The target is the beta-glucoside-specific PTS transporter subunit IIA from Weissella: MFGFGKKKKELVDDQRVYTVTNGNILPLSDVSDPVFSQGMMGTGYAIEPDEDAKIVSPVYAKVTMVQGHAIGLQRADGLQFLIHIGVDTVNLKGAPFHAEVAEDDIVEPGDELVKVDWGQIAESGLDKTVMVVMPNQQKLGATLKIDDAARTVKATQELGTAER

The starting design is a 78-residue minibinder: LDEELDEVLRTVEEPNIRRLARHIKDLLRRYRASGYKSVRLRYSINSSLFLLSRAGVVDAIVNAARAAGIDVADAANN

Predicted structure:
Amino acid sequence: MFGFGKKKKELVDDQRVYTVTNGNILPLSDVSDPVFSQGMMGTGYAIEPDEDAKIVSPVYAKVTMVQGHAIGLQRADGLQFLIHIGVDTVNLKGAPFHAEVAEDDIVEPGDELVKVDWGQIAESGLDKTVMVVMPNQQKLGATLKIDDAARTVKATQELGTAER
Amino acid sequence: LDEELDEVLRTVEEPNIRRLARHIKDLLRRYRASGYKSVRLRYSINSSLFLLSRAGVVDAIVNAARAAGIDVADAANN
Repeated sequence: MFGFGKKKKELVDDQRVYTVTNGNILPLSDVSDPVFSQGMMGTGYAIEPDEDAKIVSPVYAKVTMVQGHAIGLQRADGLQFLIHIGVDTVNLKGAPFHAEVAEDDIVEPGDELVKVDWGQIAESGLDKTVMVVMPNQQKLGATLKIDDAARTVKATQELGTAER
Repeated sequence: LDEELDEVLRTVEEPNIRRLARHIKDLLRRYRASGYKSVRLRYSINSSLFLLSRAGVVDAIVNAARAAGIDVADAANN
């Protein structure tokens, strides 16, 4: 029996990792915040976003947290991803950020997560760099295998895998 | 806050959580040395506390410290 109304996506079990936005990718070790650059939040990558860049899901996942500058995602295998928009941007108290998803939503690579008013971030003087990290990577023994050599990328470009 | 971070360092084995706790203690020390005036240090402390809460098991400790209104988070706003 088919239901009426909007059909929900099923959580896909896939380990591929894609770019989170348009811009200039760089190794996480090169970002300005030592919490990220020294791996305290796990491994990952960073993108310096283009003007008007859209923030999209880099993975097949369920949304586990939506908090202004940050979106939490969890894959079918339990590996968590944190999408963190800008450095120290928790201090903007959500003002530049307008979520396009809610907790428990199922997303796939390319689904828009949040609209960002980049002008407000620029006015604050805070760094716009977008970081994608895996906070439970060490606990799960996951290995990130991506090409993060500094270059221009488009959103939803395949980078590699995060293997559990 | 310093006491809660010391408890993290005494009881938590996960290296990344311990490094983050030590990082926050260093930021607090520098913020106090600035006379509680550096906006950049206050922002970094708040950001690092947010990240510690996302790292898992210490959430209750971090939230309790922030709720206590320690000089770190709000000193420059007073």

The site combines a hydrophobic patch (target V35, F36, M40, M41) with acidic D33 and D88 and histidines H69 and H84. The binder meets it with helices 2 and 3. Every structure and binding effect here is computed rather than measured.

Problem: Binder S44 only grazes target D88, while S47 hydrogen-bonds to it. Does S44K/S47Q improve binding, or is it a liability?

Solution: It improves predicted binding, and both substitutions are kept. K44 forms salt bridges with target D33 and D88. Q47 hydrogen-bonds to target D33 and the D88 backbone and rests against H84. The longer side chains probably reach this acidic patch better than serines do.

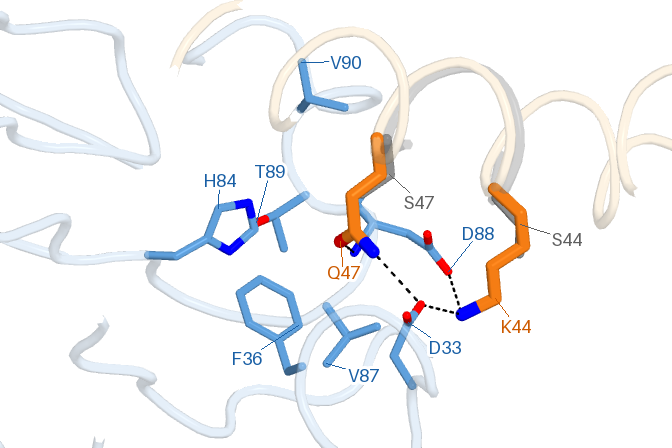
S44K/S47Q is shown with target D33, H84 and D88, with old side chains gray, new ones orange and target residues blue. Only one of the repeated predictions is pictured each time, with dashes for its possible hydrogen bonds; the description keeps to bonds found in a majority of the models.

Problem: Binder Y43 lies against target D88, N91 and L126, while I61 has no stable partner. Estimate whether Y43R/I61E improves, impairs, or maintains binding.

Solution: It likely maintains binding, by prediction, and is not adopted. R43 keeps target D88 and N91 but loses L126, and E61 finds no partner. Arginine's long side chain may partly replace the ring.

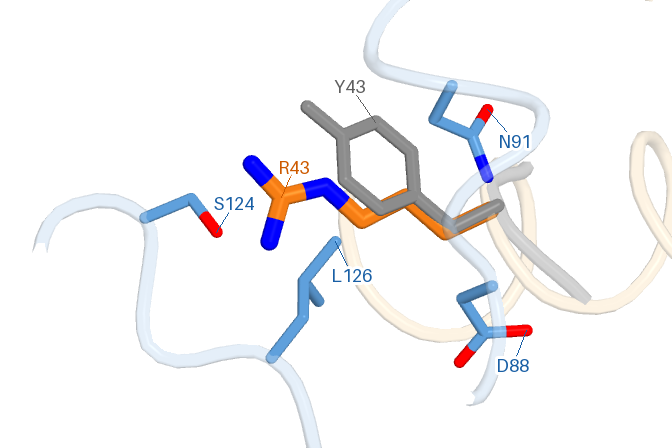
Y43R is shown with target D88, N91 and L126.

Problem: On helix 2, binder R19 hydrogen-bonds to target Q38 and touches M40, while H23 contacts target V35 and M40. Before R19M/H23V goes on the order sheet, does it hurt binding?

Solution: Yes, predicted binding suffers. Both new residues touch only target M40. Added hydrophobicity apparently cannot replace the lost hydrogen bonds and reach.

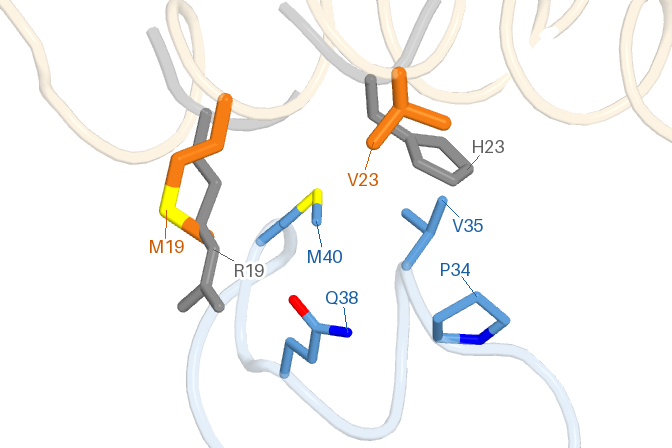
R19M/H23V is shown with target V35, Q38 and M40.

Problem: Binder loop residue E14 touches target K139, and F50 sits among target Q67, H69, A70, H84 and V90. Which direction does binding move with E14D/F50Y?

Solution: Downward, in the model. The shorter D14 loses target K139, while Y50 loses target H84 and gains no hydrogen bond. An unsatisfied hydroxyl may be costly, though either substitution could be responsible.

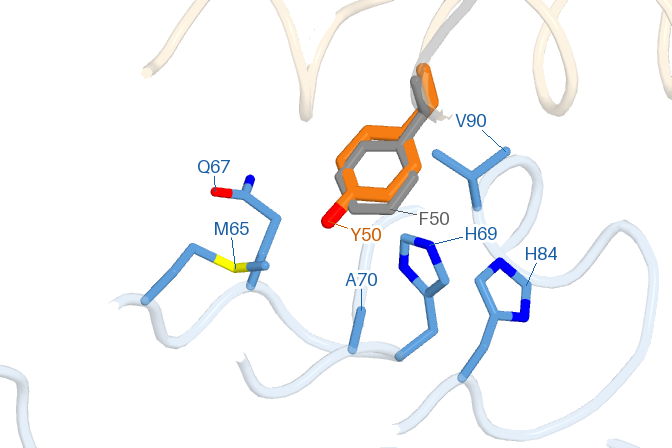
F50Y is shown with target Q67, H69, H84 and V90.

Problem: Binder N46 hydrogen-bonds to target N91, and Q47 to target D33 and the D88 backbone. Characterise the binding outcome of N46K/Q47D.

Solution: Impaired binding is predicted. Those bonds vanish, and K46 merely brushes target V90. D47 hydrogen-bonds to target H69 and H84, but probably pays for bringing negative charge near two aspartates.

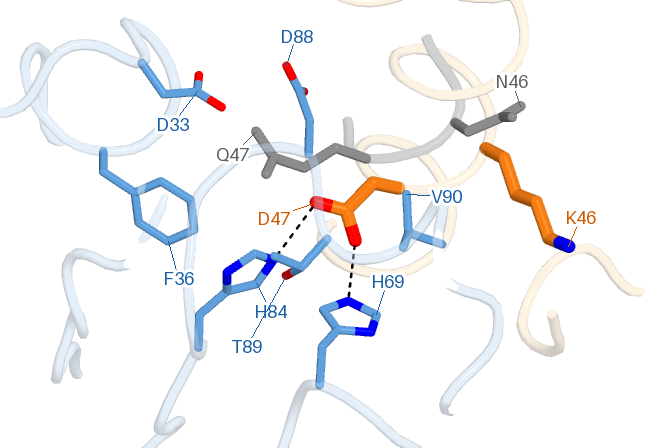
N46K/Q47D is shown with target D33, H69, H84 and D88.

Problem: Binder N16 hydrogen-bonds to the target's M40 backbone and Q138, while F50 occupies the patch around target H69. Does N16Y/F50Y improve binding, or is it a liability?

Solution: It is a severe predicted liability. The mutant cannot be placed reliably on the target, so contacts offer no explanation. The earlier F50Y mutant suffers less, hinting that a bulky ring fits poorly at binder position 16.

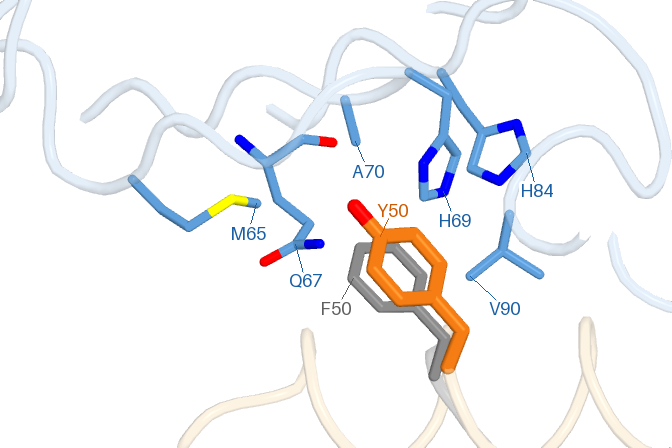
F50Y is shown with target Q67, H69 and V90, with the mutant laid onto the earlier design's pose.

Problem: On helix 3, binder R54 leans on target M65 and L82, while I61 makes no lasting contact. Estimate whether R54F/I61E improves, impairs, or maintains binding.

Solution: It likely improves binding, according to the model, and becomes the best design so far. F54 contacts target M65, L82 and P135, and E61 hydrogen-bonds to target Q80. Binder A55 and V58 also gain contacts. A ring plausibly suits this nonpolar surface better than a charge, though E61 may share the credit.

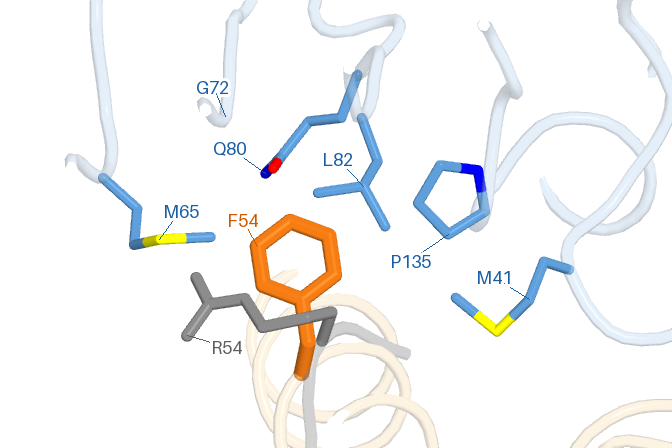
R54F is shown with target M65, L82 and P135.

Problem: Binder K44 pairs with target D33 and D88, and V62 touches target K139 and L140. Before K44S/V62Q is ordered, does it hurt binding?

Solution: No, it is predicted to be essentially neutral, and the best design so far stands. S44 loses both salt bridges, and Q62 keeps only target K139. The contacts do not explain why these losses are tolerated.

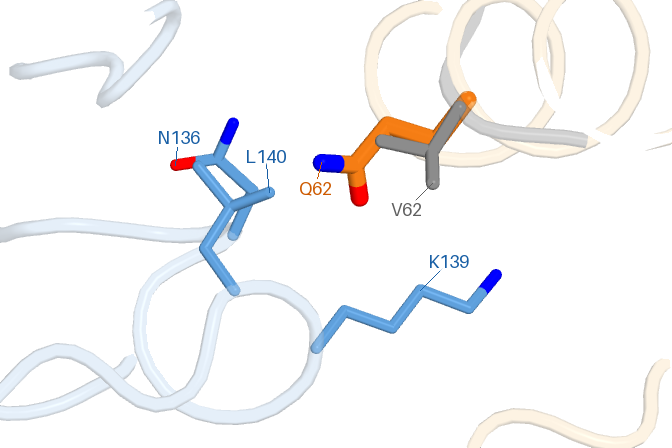
V62Q is shown with target N136, K139 and L140.

Problem: Binder K44 bridges the two target aspartates, and loop residue D71 pairs with target R164. Which direction does binding move with K44Y/D71Y?

Solution: Sharply downward, as computed. Y44 rests on target D88, and Y71 has no stable partner. Removing charge pairs at two separate places probably loosens the interface.

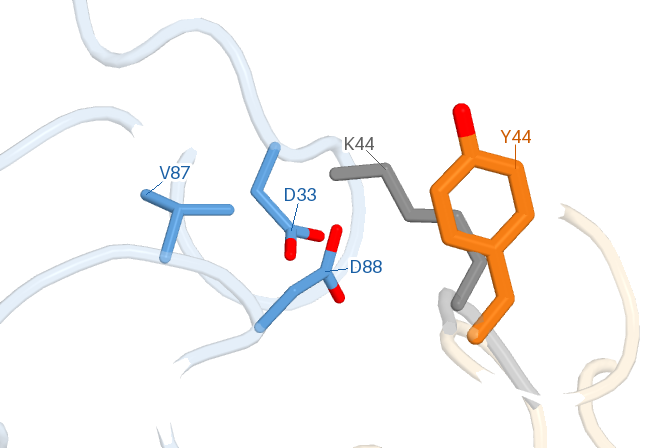
K44Y is shown with target D33, V87 and D88.

Problem: Binder L51 nestles against target V35, F36 and M41, while K44 pairs with target D33 and D88. Characterise the binding outcome of K44E/L51Y.

Solution: Predicted binding is greatly impaired. Y51 keeps leucine's partners, touches target H84 and hydrogen-bonds to target D33, but E44 scarcely reaches target D88. Repulsion between acids may outweigh those gains, and the larger ring could also crowd its neighbours.

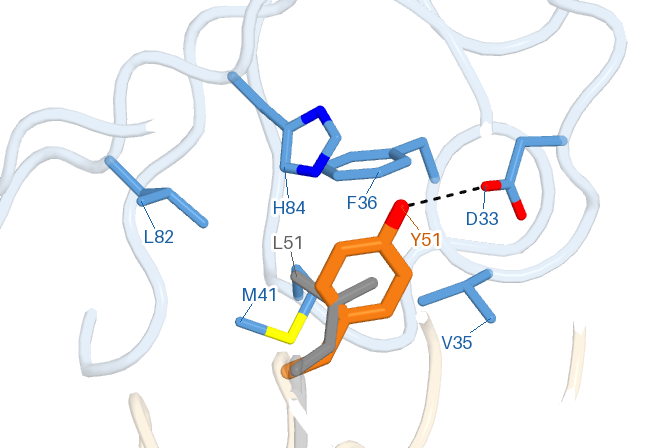
L51Y is shown with target D33, V35, F36, M41 and H84.

Problem: Binder K44 and Q47 both engage target D33 and D88. Does restoring the serines with K44S/Q47S improve binding, or is it a liability?

Solution: It is a large liability in the prediction. S47 hydrogen-bonds to target D88 and N91, but neither serine reaches D33. Since K44S is tolerated alongside V62Q, losing Q47, or both long side chains together, seems the likely cause.

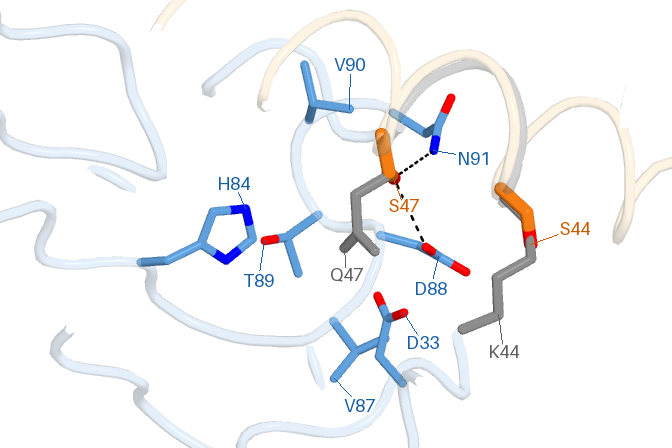
K44S/Q47S is shown with target D33, H84, D88 and N91.

Problem: Binder Y43 covers target D88, N91 and L126, next to the salt bridges of binder K44. Estimate whether Y43G/K44Y improves, impairs, or maintains binding.

Solution: It is expected to impair binding severely. G43 retains only its backbone hydrogen bond to target N91, and Y44 touches target D88 without pairing charges. Beyond the lost packing, glycine may destabilise the helix.

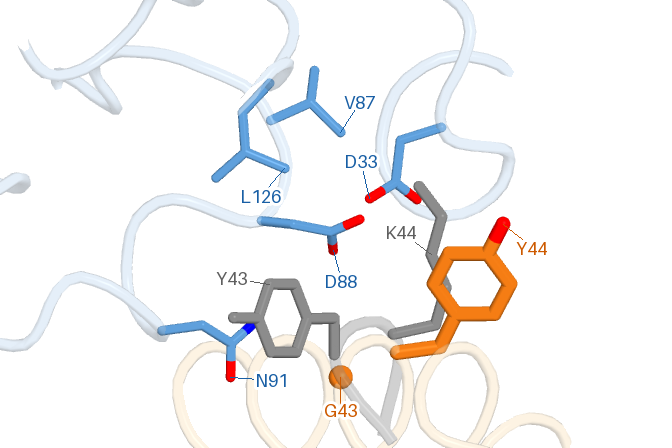
Y43G/K44Y is shown with target D33, D88, N91 and L126.

Problem: Binder Q47 contacts target D33, H84 and D88, and F50 contacts target Q67, H69, A70 and V90. Before Q47Y/F50S joins the order sheet, does it hurt binding?

Solution: Yes, modelled binding suffers badly, and the binder shifts on the target. Y47 still hydrogen-bonds to target D33, but S50 holds nothing steadily and binder Y43 loses contacts. Adding bulk at one position while removing it a turn away probably spoils the fit.

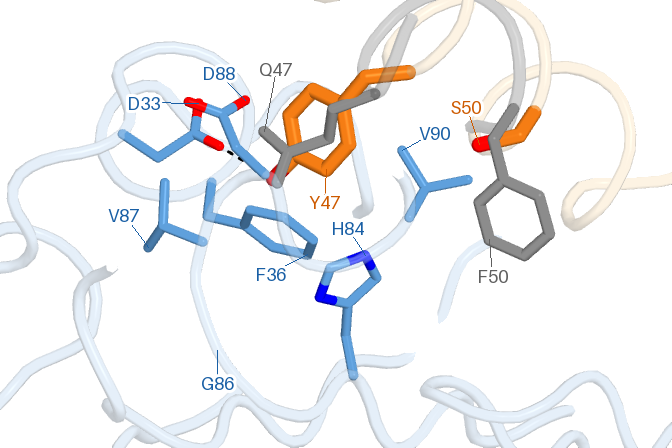
Q47Y/F50S is shown with target D33, H84, D88 and V90.

Problem: Binder L27, on helix 2, has no regular target partner, while K44 pairs with target D33 and D88. Which direction does binding move with L27E/K44S?

Solution: Downward, by prediction. E27 gains no contact, and S44 only skims target D88. Given the neutral result of K44S/V62Q, L27E may add a cost by disturbing the binder's own packing, though the interface contacts cannot establish that.

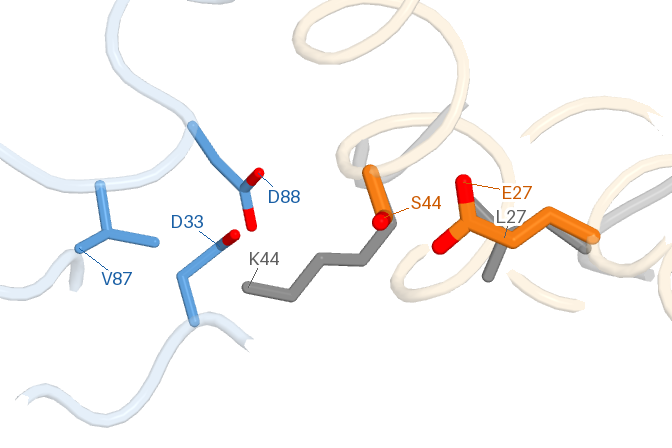
L27E/K44S is shown with target D33, V87 and D88.

Problem: Binder Y43 lies on target D88, N91 and L126, and R66 hydrogen-bonds to the backbone of target K139 despite their like charges. Characterise the binding outcome of Y43G/R66I.

Solution: Computed binding is greatly impaired. G43 keeps just its backbone bond, and I66 leaves target K139. Any relief of repulsion seems too small to offset lost contacts at both ends of helix 3.

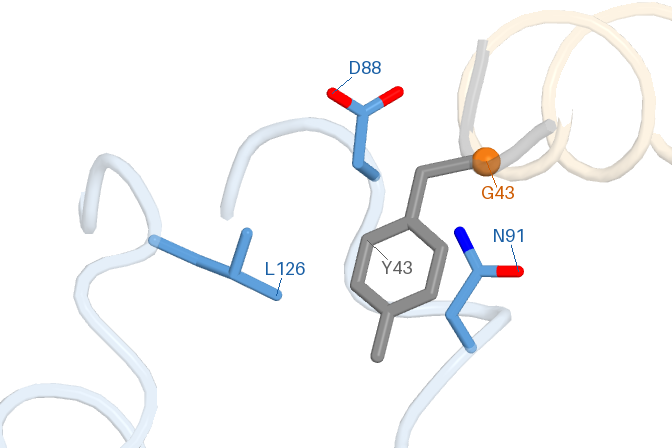
Y43G is shown with target D88, N91 and L126.

The best design overall carries S44K/S47Q/R54F/I61E and is predicted to bind far better than the start, with a confidently modelled interface: LDEELDEVLRTVEEPNIRRLARHIKDLLRRYRASGYKSVRLRYKINQSLFLLSFAGVVDAEVNAARAAGIDVADAANN

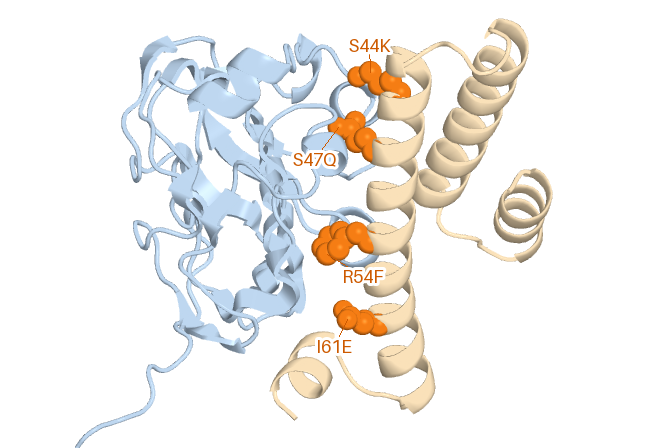
The final complex is shown with the target pale blue, the binder pale orange and the changed side chains as orange spheres.

The predictions favor a helix 3 that matches each patch it crosses, although the paired substitutions leave individual contributions uncertain. At target D33 and D88, they favor long hydrogen-bond donors: binder Q47, supported by K44, whose charge is dispensable in at least one setting. They favor a substantial side chain at binder position 43, either tyrosine or arginine, and nonpolar residues at 50, 51 and 54. F50 faces target H69 and V90, L51 faces target V35, F36 and M41, and F54 faces target M65, L82 and P135.

Around this core, the favored design keeps polar binder residues: N16, R19 and H23 beside target M40, N46 at target N91, E61 at target Q80, R66 at target K139 and D71 at target R164. The predictions disfavor mutants carrying acids at binder positions 44 or 47, glycine at 43, serine at 50, or tyrosine at 16, 44, 47, 50, 51 or 71, as well as those that exchange the polar contacts at the rim for hydrophobic side chains.